Nanobody mutations at the surface of a Rotaria Lsm14-like domain

The target is an Lsm14-like N-terminal domain-containing protein from Rotaria, and the sequence used may be one domain of it. The site combines two helical phenylalanines near the N terminus with strands offering aliphatic side chains, backbone groups and an aspartate. All structures and binding outcomes here come from computation, not experiment.

Target sequence: MSFENFVNWTVSIDCGSTIGNYQGQIKSVDGINQRLTLKNAFHNGILIDQDGSNNVTIKAKDIIDLNLLSQPGSLFQLPKTIHKKIIS

Starting nanobody: QVQLVESGGGLVQSGDSLRLSCTASGRIDNILIMGWYRQAPGKRRELVADIFNDGRKRYADSVKGRFTISRDNTKDTVYLQMNSLKPEDTAVYYCNAKIIKTLQEYWGKGTQVTVSS

Modelled complex:
Amino acid sequence: MSFENFVNWTVSIDCGSTIGNYQGQIKSVDGINQRLTLKNAFHNGILIDQDGSNNVTIKAKDIIDLNLLSQPGSLFQLPKTIHKKIIS
Amino acid sequence: QVQLVESGGGLVQSGDSLRLSCTASGRIDNILIMGWYRQAPGKRRELVADIFNDGRKRYADSVKGRFTISRDNTKDTVYLQMNSLKPEDTAVYYCNAKIIKTLQEYWGKGTQVTVSS
């Protein structure tokens, strides 16, 4: 109930200098286990790929700050997408 | 434990102003959203105003231009300045906070605001 109202919102999550930043849409919030799962997620600007999954589960204790960037269905808001090209 | 303590409610006349305050205490590292809901007798609880950690604010249409939400620089206290009060604003006002570190929301006990004509 608490954070479930933000499912599908685009979010930026700062986890500090060691872990870095995540960006994506909230897939689920587990308040009991204090975990948040993102879909279509980027880590430090790079799309997460875990055997074809773009999901990541983040422990609340690792979160320094969380910024809700846009609601679902917002007409003119897009998450910042950063794909680093591999230069050979 | 997180506790929210409201103050500033009371009985006032139509056209008067009131200022509500809510202070969060306990294990609070970072508050994502903090704000106010209200519930009149026989009605559902509705959002009045809230403020995000980045300073964005939301207001119910019925209070725009009359109510102003603000946050202390410490970010543990939120205020609701209620100007030009109407009898329709009569309700119990509840403080709400969504805490990043727990991924949960918390409610205060509520404070009664009564506006007589």
């Amino acid at each position: 109930m608490s954070f479930e109202n933000f499912v599908n919102w685009t979010v930026s999550i700062d986890c500090g200098s060691t872990i870095g930043n995540y960006q994506g849409q909230i897939k689920s919030v587990d308040g009991i286990n204090q975990r948040l799962t993102l879909k279509n997620a980027f880590h430090n600007g790079i799309l997460i790929d875990q055997d074809g999954s773009n999901n990541v589960t983040i422990k609340a204790k690792d979160i320094i700050d969380l910024n809700l960037l846009s609601q679902p269905g917002s007409l003119f808001q897009l998450p910042k997408t950063i794909h680093k090209k591999i230069i050979s | 434990q997180v506790q929210l303590v409201e103050s500033g409610g009371g009985l006032v006349q139509s056209g008067d102003s009131l200022r509500l305050s809510c202070t969060a205490s306990g294990r609070i590292d970072n508050i994502l959203i903090m704000g106010w809901y209200r519930q009149a007798p026989g009605k559902r609880r509705e959002l009045v105003a809230d403020i995000f950690n980045d300073g964005r604010k939301r207001y119910a249409d019925s209070v725009k231009g009359r109510f102003t939400i603000s946050r202390d620089n410490t970010k543990d206290t939120v205020y609701l300045q209620m100007n030009s009060l109407k009898p329709e604003d009569t309700a119990v006002y509840y403080c709400n906070a969504k805490i990043i570190k727990t991924l949960q929301e918390y409610w205060g006990k509520g404070t009664q605001v009564t506006v007589s004509s």

Numbering is sequential along each chain and follows no antibody scheme. Initially, binder Leu32, Ile33 and Lys98 cover target Phe3 and Phe6, while binder Asn30 and Asn53 hydrogen-bond along target residues 64 to 66. Each round mutates the parent sequence, the best nanobody so far, and mutations carry forward only where stated.

In round 1, Ile33 to Val in CDR1 with Lys101 to Ile in CDR3 is predicted to be damaging. Valine still meets target Phe6, but isoleucine cannot make the lysine's hydrogen bond to the backbone of target Lys61. Either mutation could be responsible.

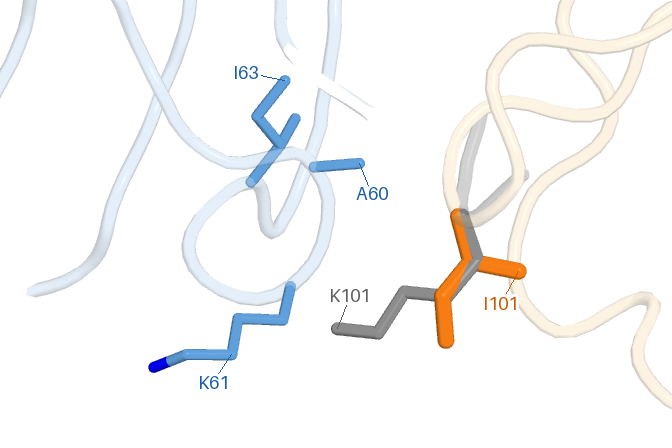
Lys101 to Ile, with the old side chain gray, the new one orange, and target Ala60, Lys61 and Ile63 blue. The close-ups each come from a single predicted structure, whose polar contacts are dashed; a bond that most other predictions lack is treated as absent in the text.

Round 2 pairs Arg56 to Val in CDR2 with Thr102 to Gln in CDR3 and is predicted to be severely damaging. Arg56 originally bonds to the backbone of target Leu68, and Thr102 grazes target Gly31 and Gln34. The variant cannot be placed reliably, leaving the cause unclear.

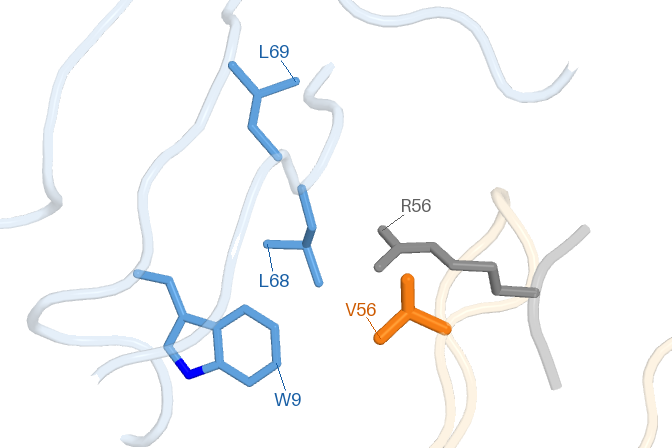
Arg56 to Val, with target Trp9, Leu68 and Leu69.

Leu32 to Phe in CDR1, round 3, is predicted to be tolerated, with no clear change. The ring retains the leucine's contacts with target Phe3, Leu66 and Leu68 and adds Phe6, suggesting that this hydrophobic patch accommodates either residue.

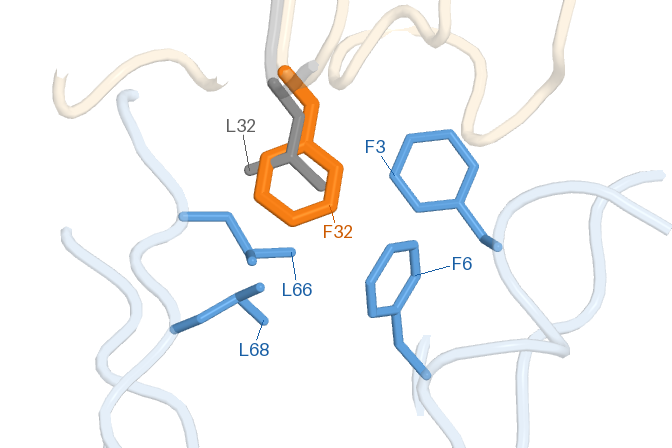
Leu32 to Phe, with target Phe3, Phe6, Leu66 and Leu68.

In round 4, Lys98 to Leu in CDR3 is predicted to be advantageous and enters the parent sequence. Both residues lie against target Phe3 and Phe6, but leucine also reaches Met1 and Ser2, and binder framework Tyr37 gains contact with target Met1. A branched, uncharged side chain plausibly suits this nonpolar surface better.

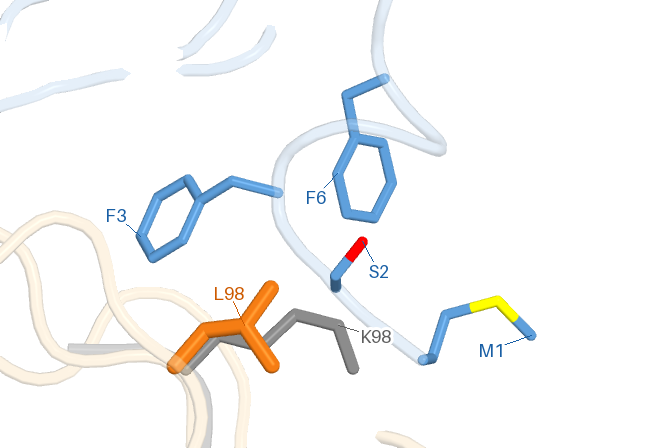
Lys98 to Leu, with target Met1, Ser2, Phe3 and Phe6.

Round 5, Asn53 to Ile in CDR2 with Ile99 to Gly in CDR3, is predicted to be strongly damaging. Position 53 loses its hydrogen bond to the backbone of target Leu66, and binder Asn30 loses its bond to target Asp65. Position 99 only brushes target Phe3 either way, although glycine might loosen the loop.

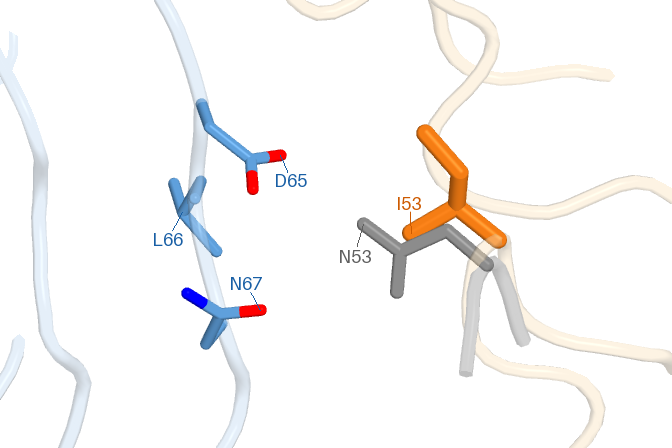
Asn53 to Ile, with target Asp65, Leu66 and Asn67.

Gln104 to Leu in CDR3 is predicted to be tolerated in round 6, without gain. Leucine stays against target Gly31 but gives up the hydrogen bond to its backbone, which therefore seems dispensable.

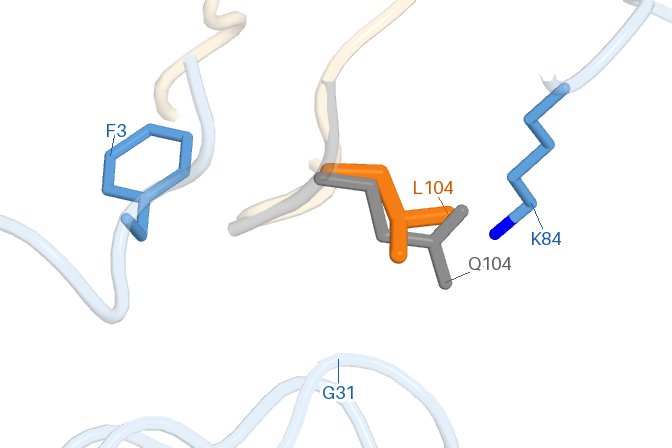
Gln104 to Leu, with the old binder overlaid on the new pose, near target Phe3, Gly31 and Lys84.

Round 7 combines Ile33 to Lys with Leu98 to Ala, a pair predicted to be highly damaging. Lysine puts a charge beside target Phe6, while alanine keeps target Phe3 and Phe6 but no longer reaches Met1 or Ser2. Both may weaken the hydrophobic cover.

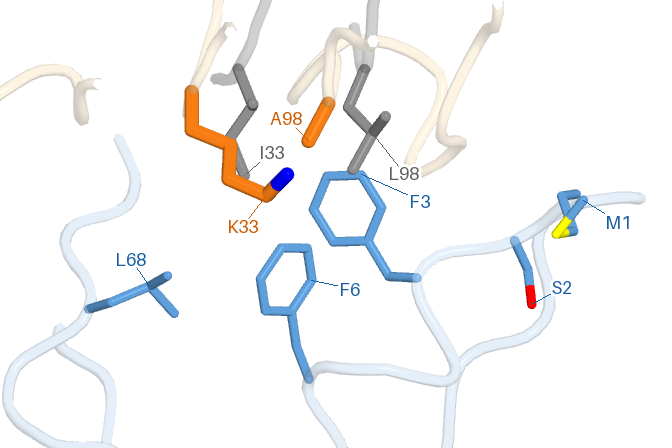
Leu98 to Ala and Ile33 to Lys, with target Met1, Ser2, Phe3 and Phe6.

Asn53 to Tyr, alone in round 8, is predicted to be severely damaging. Tyrosine trades the bond to the target Leu66 backbone for packing and hydrogen bonding with Asn67, and binder Asn30 again lets go of target Asp65. A short amide apparently fits this strand better than a bulky phenol.

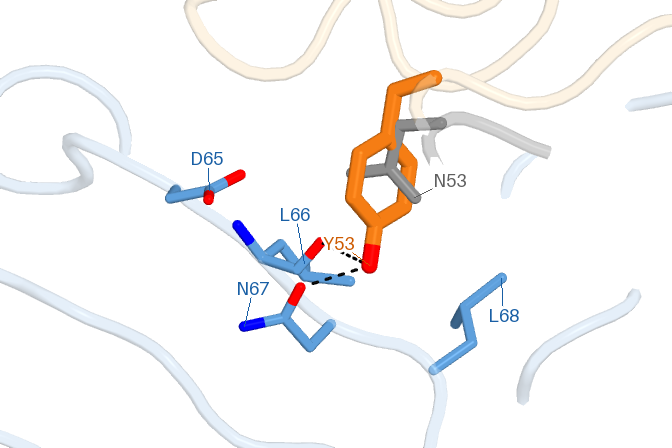
Asn53 to Tyr, with target Asp65, Leu66, Asn67 and Leu68.

In round 9, Leu32 to Phe with Ile33 to Leu is predicted to be advantageous, and both join the parent sequence. Phe32 adds target Phe6 to its contacts, while Leu33 keeps Phe6 and reaches target Met1. Phe32 alone is neutral in round 3, so the gain may reflect Leu33 or a joint fit that includes Leu98.

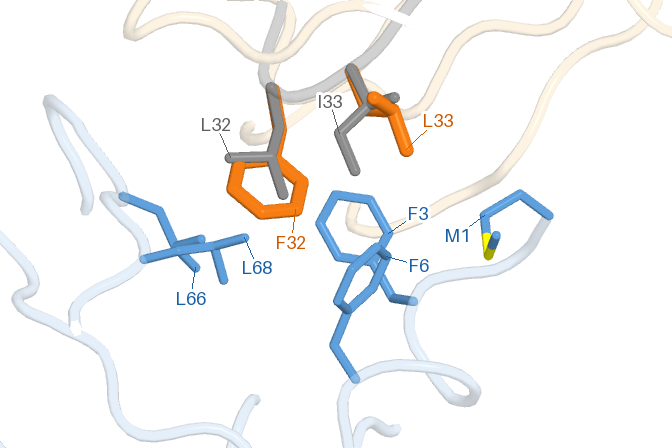
Leu32 to Phe and Ile33 to Leu, with target Met1, Phe3, Phe6, Leu66 and Leu68.

Leu98 to Tyr and Leu103 to Trp, both in CDR3, are together predicted to be strongly damaging in round 10. In the parent sequence, Leu103 nestles among target Phe3, Val29, Gln34, Arg35, Leu36 and Ala60. Tryptophan may be too large for that pocket, but no dependable model of the complex emerges to confirm this.

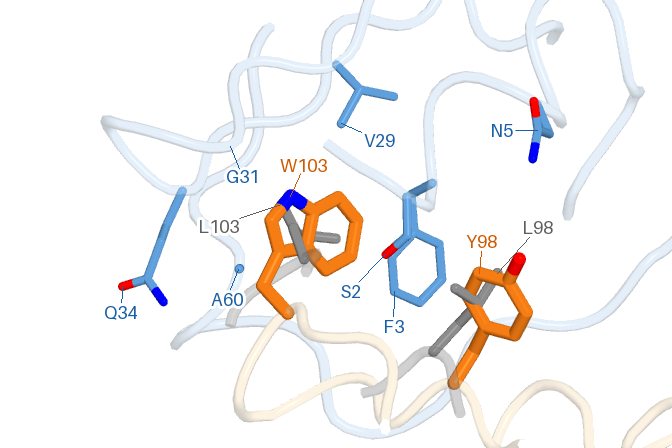
Leu103 to Trp and Leu98 to Tyr, with target Phe3, Asn5, Val29, Gln34 and Ala60.

Round 11 repeats Gln104 to Leu on the updated parent sequence, where it is predicted to be tolerated and essentially neutral. Contact with target Gly31 again survives without the hydrogen bond.

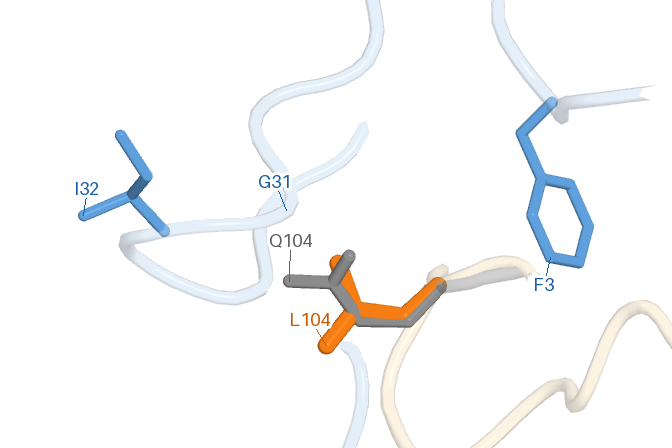
Gln104 to Leu, with target Phe3, Gly31 and Ile32.

In round 12, the CDR2 pair Phe52 to Leu and Asn53 to Asp is predicted to be damaging. Leu52 keeps target Leu68 but loses Phe6. Asp53 forfeits the hydrogen bonds to target Asp65 and Leu66 and sets a negative charge near Asp65, so repulsion and reduced packing may both contribute.

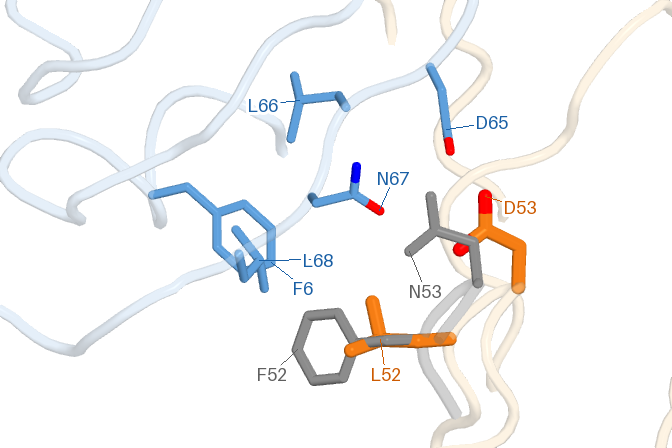
Asn53 to Asp and Phe52 to Leu, with target Phe6, Asp65, Leu66 and Leu68.

Leu98 to Tyr with Lys101 to Arg, round 13, is predicted to be damaging. Tyrosine bonds to target Asn5 but abandons Met1 and Ser2, and binder Tyr37 also leaves Met1. Arginine misses the backbone of target Lys61. Because this complex can still be modelled, Trp103 becomes the likelier cause of the heavier loss in round 10.

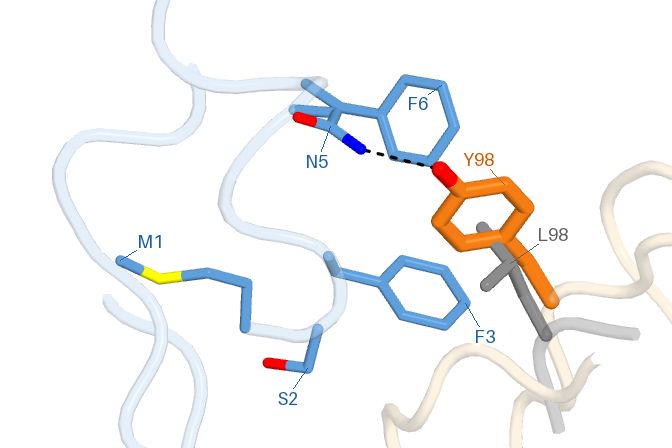
Leu98 to Tyr, with target Met1, Ser2, Phe3, Asn5 and Phe6.

Round 14 brings Arg56 to Met in CDR2 and Glu105 to Ala in CDR3, a combination predicted to be advantageous and kept in the parent sequence. Arg56 by now only skims target Trp9 and Leu68, and methionine has no persistent partner. Ala105 retains target Ser2 but not Met1, and binder Lys101 loses its backbone bond to target Lys61. These contacts do not explain the gain.

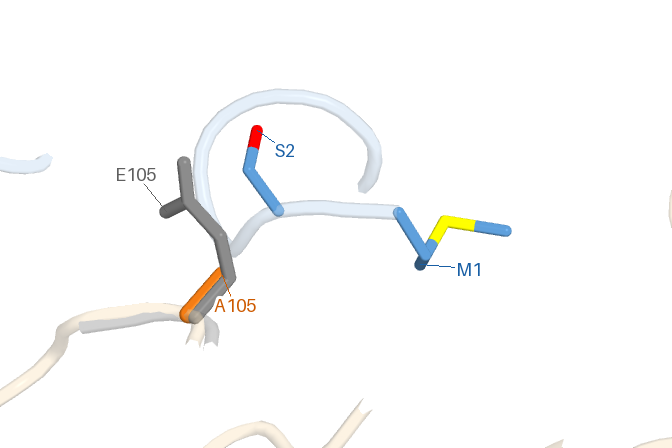
Glu105 to Ala, with target Met1 and Ser2.

In round 15, Leu98 to Phe is predicted to be highly damaging. The ring touches the same target residues as leucine, yet binder Tyr37 and Asn96 lose hydrogen bonds to the target Met1 backbone, as does binder Asn30 to target Asp65. The extra bulk probably displaces surrounding interactions.

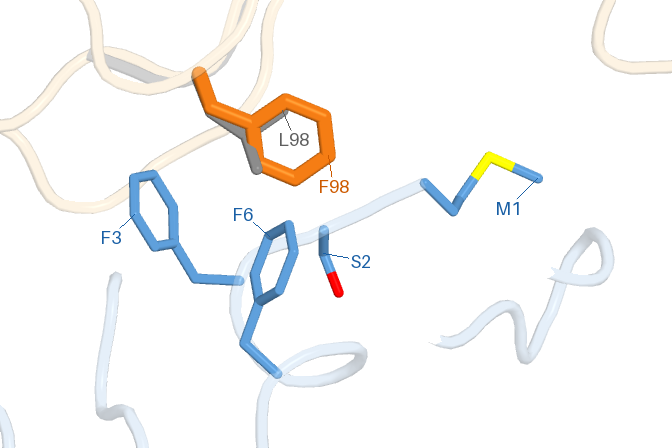
Leu98 to Phe, with the old binder overlaid on the new pose, near target Met1, Ser2, Phe3 and Phe6.

The CDR3 mutations of round 16, Ile100 to Tyr and Ala105 to Phe, are jointly predicted to be severely damaging. Beforehand, Ile100 rests on target Ile63, Asp65 and Leu66, and Ala105 on target Ser2. Either ring might crowd the interface, but the variant's placement is too uncertain to tell.

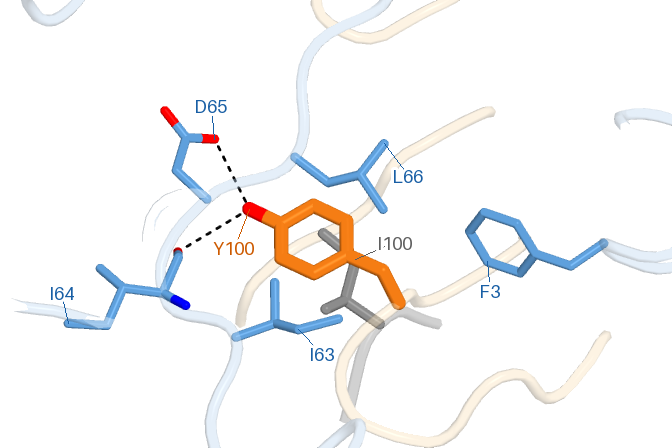
Ile100 to Tyr, with target Phe3, Ile63, Asp65 and Leu66.

Phe32 to Gln with Phe52 to Ile is predicted to be strongly damaging in round 17. Both positions lose target Phe6. Glutamine gains a hydrogen bond to the target Leu66 backbone, which seemingly cannot offset the missing aromatic packing.

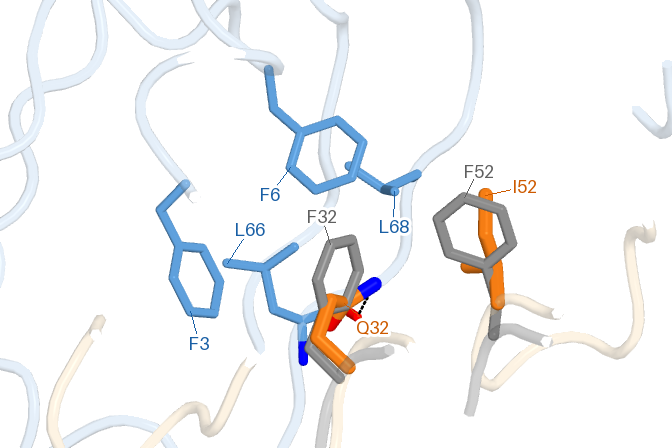
Phe32 to Gln and Phe52 to Ile, with target Phe3, Phe6, Leu66 and Leu68.

In round 18, Thr102 to Leu is predicted to be tolerated, making little difference. Both residues only graze target Gly31 and Gln34, consistent with a peripheral position. Binder Lys101 regains its bond to target Lys61 without evident benefit.

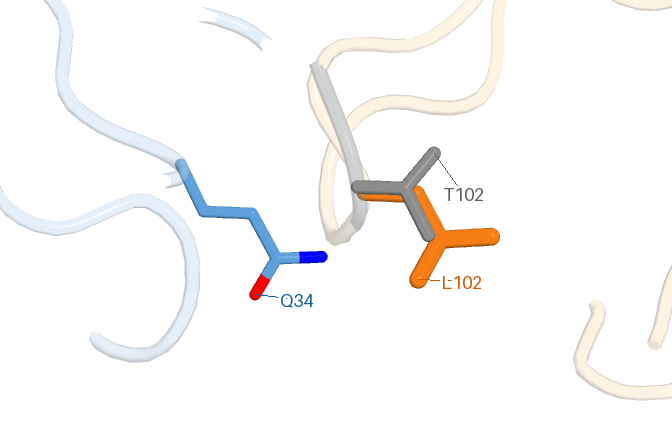
Thr102 to Leu, with target Gln34.

The best design is that of round 14, carrying Leu32 to Phe, Ile33 to Leu, Arg56 to Met, Lys98 to Leu and Glu105 to Ala. Its interface is confidently modelled and is predicted to be far better than the starting one.

Final nanobody: QVQLVESGGGLVQSGDSLRLSCTASGRIDNIFLMGWYRQAPGKRRELVADIFNDGMKRYADSVKGRFTISRDNTKDTVYLQMNSLKPEDTAVYYCNALIIKTLQAYWGKGTQVTVSS

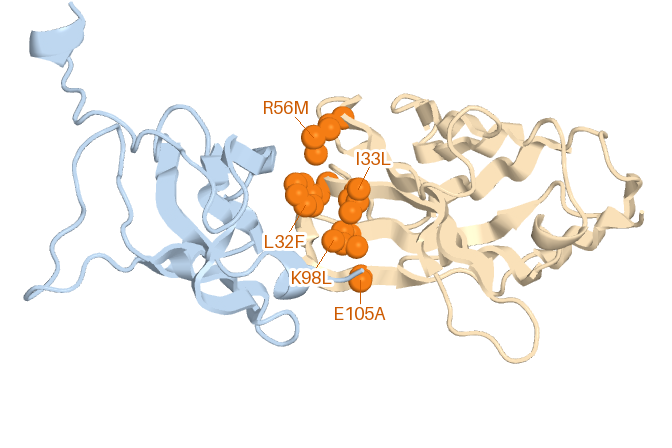
The final complex, with the target pale blue, the binder pale orange and the mutated side chains as orange spheres.

The predictions favor a binder that covers target Phe3 and Phe6 with closely fitted hydrophobic residues: phenylalanine at 32 paired with leucine at 33, phenylalanine at 52 and leucine at 98. Leu98 appears to leave room for binder Tyr37 and Asn96 to bond to target Met1. Aliphatic Ile100 and Leu103 extend the binder's packing, while its neutral amides Asn30 and Asn53 hold the target strand around Asp65. Binder positions 102 and 104 accept leucine, and Met56 with Ala105 is preferred to the original charged pair.

The predictions disfavor aromatic rings at binder position 98 and tyrosine at 53. On the weaker evidence of paired mutations, they also discourage isoleucine or aspartate at 53, polar or charged residues at 32 and 33, smaller side chains at 52 and 98, and large rings at 100, 103 and 105.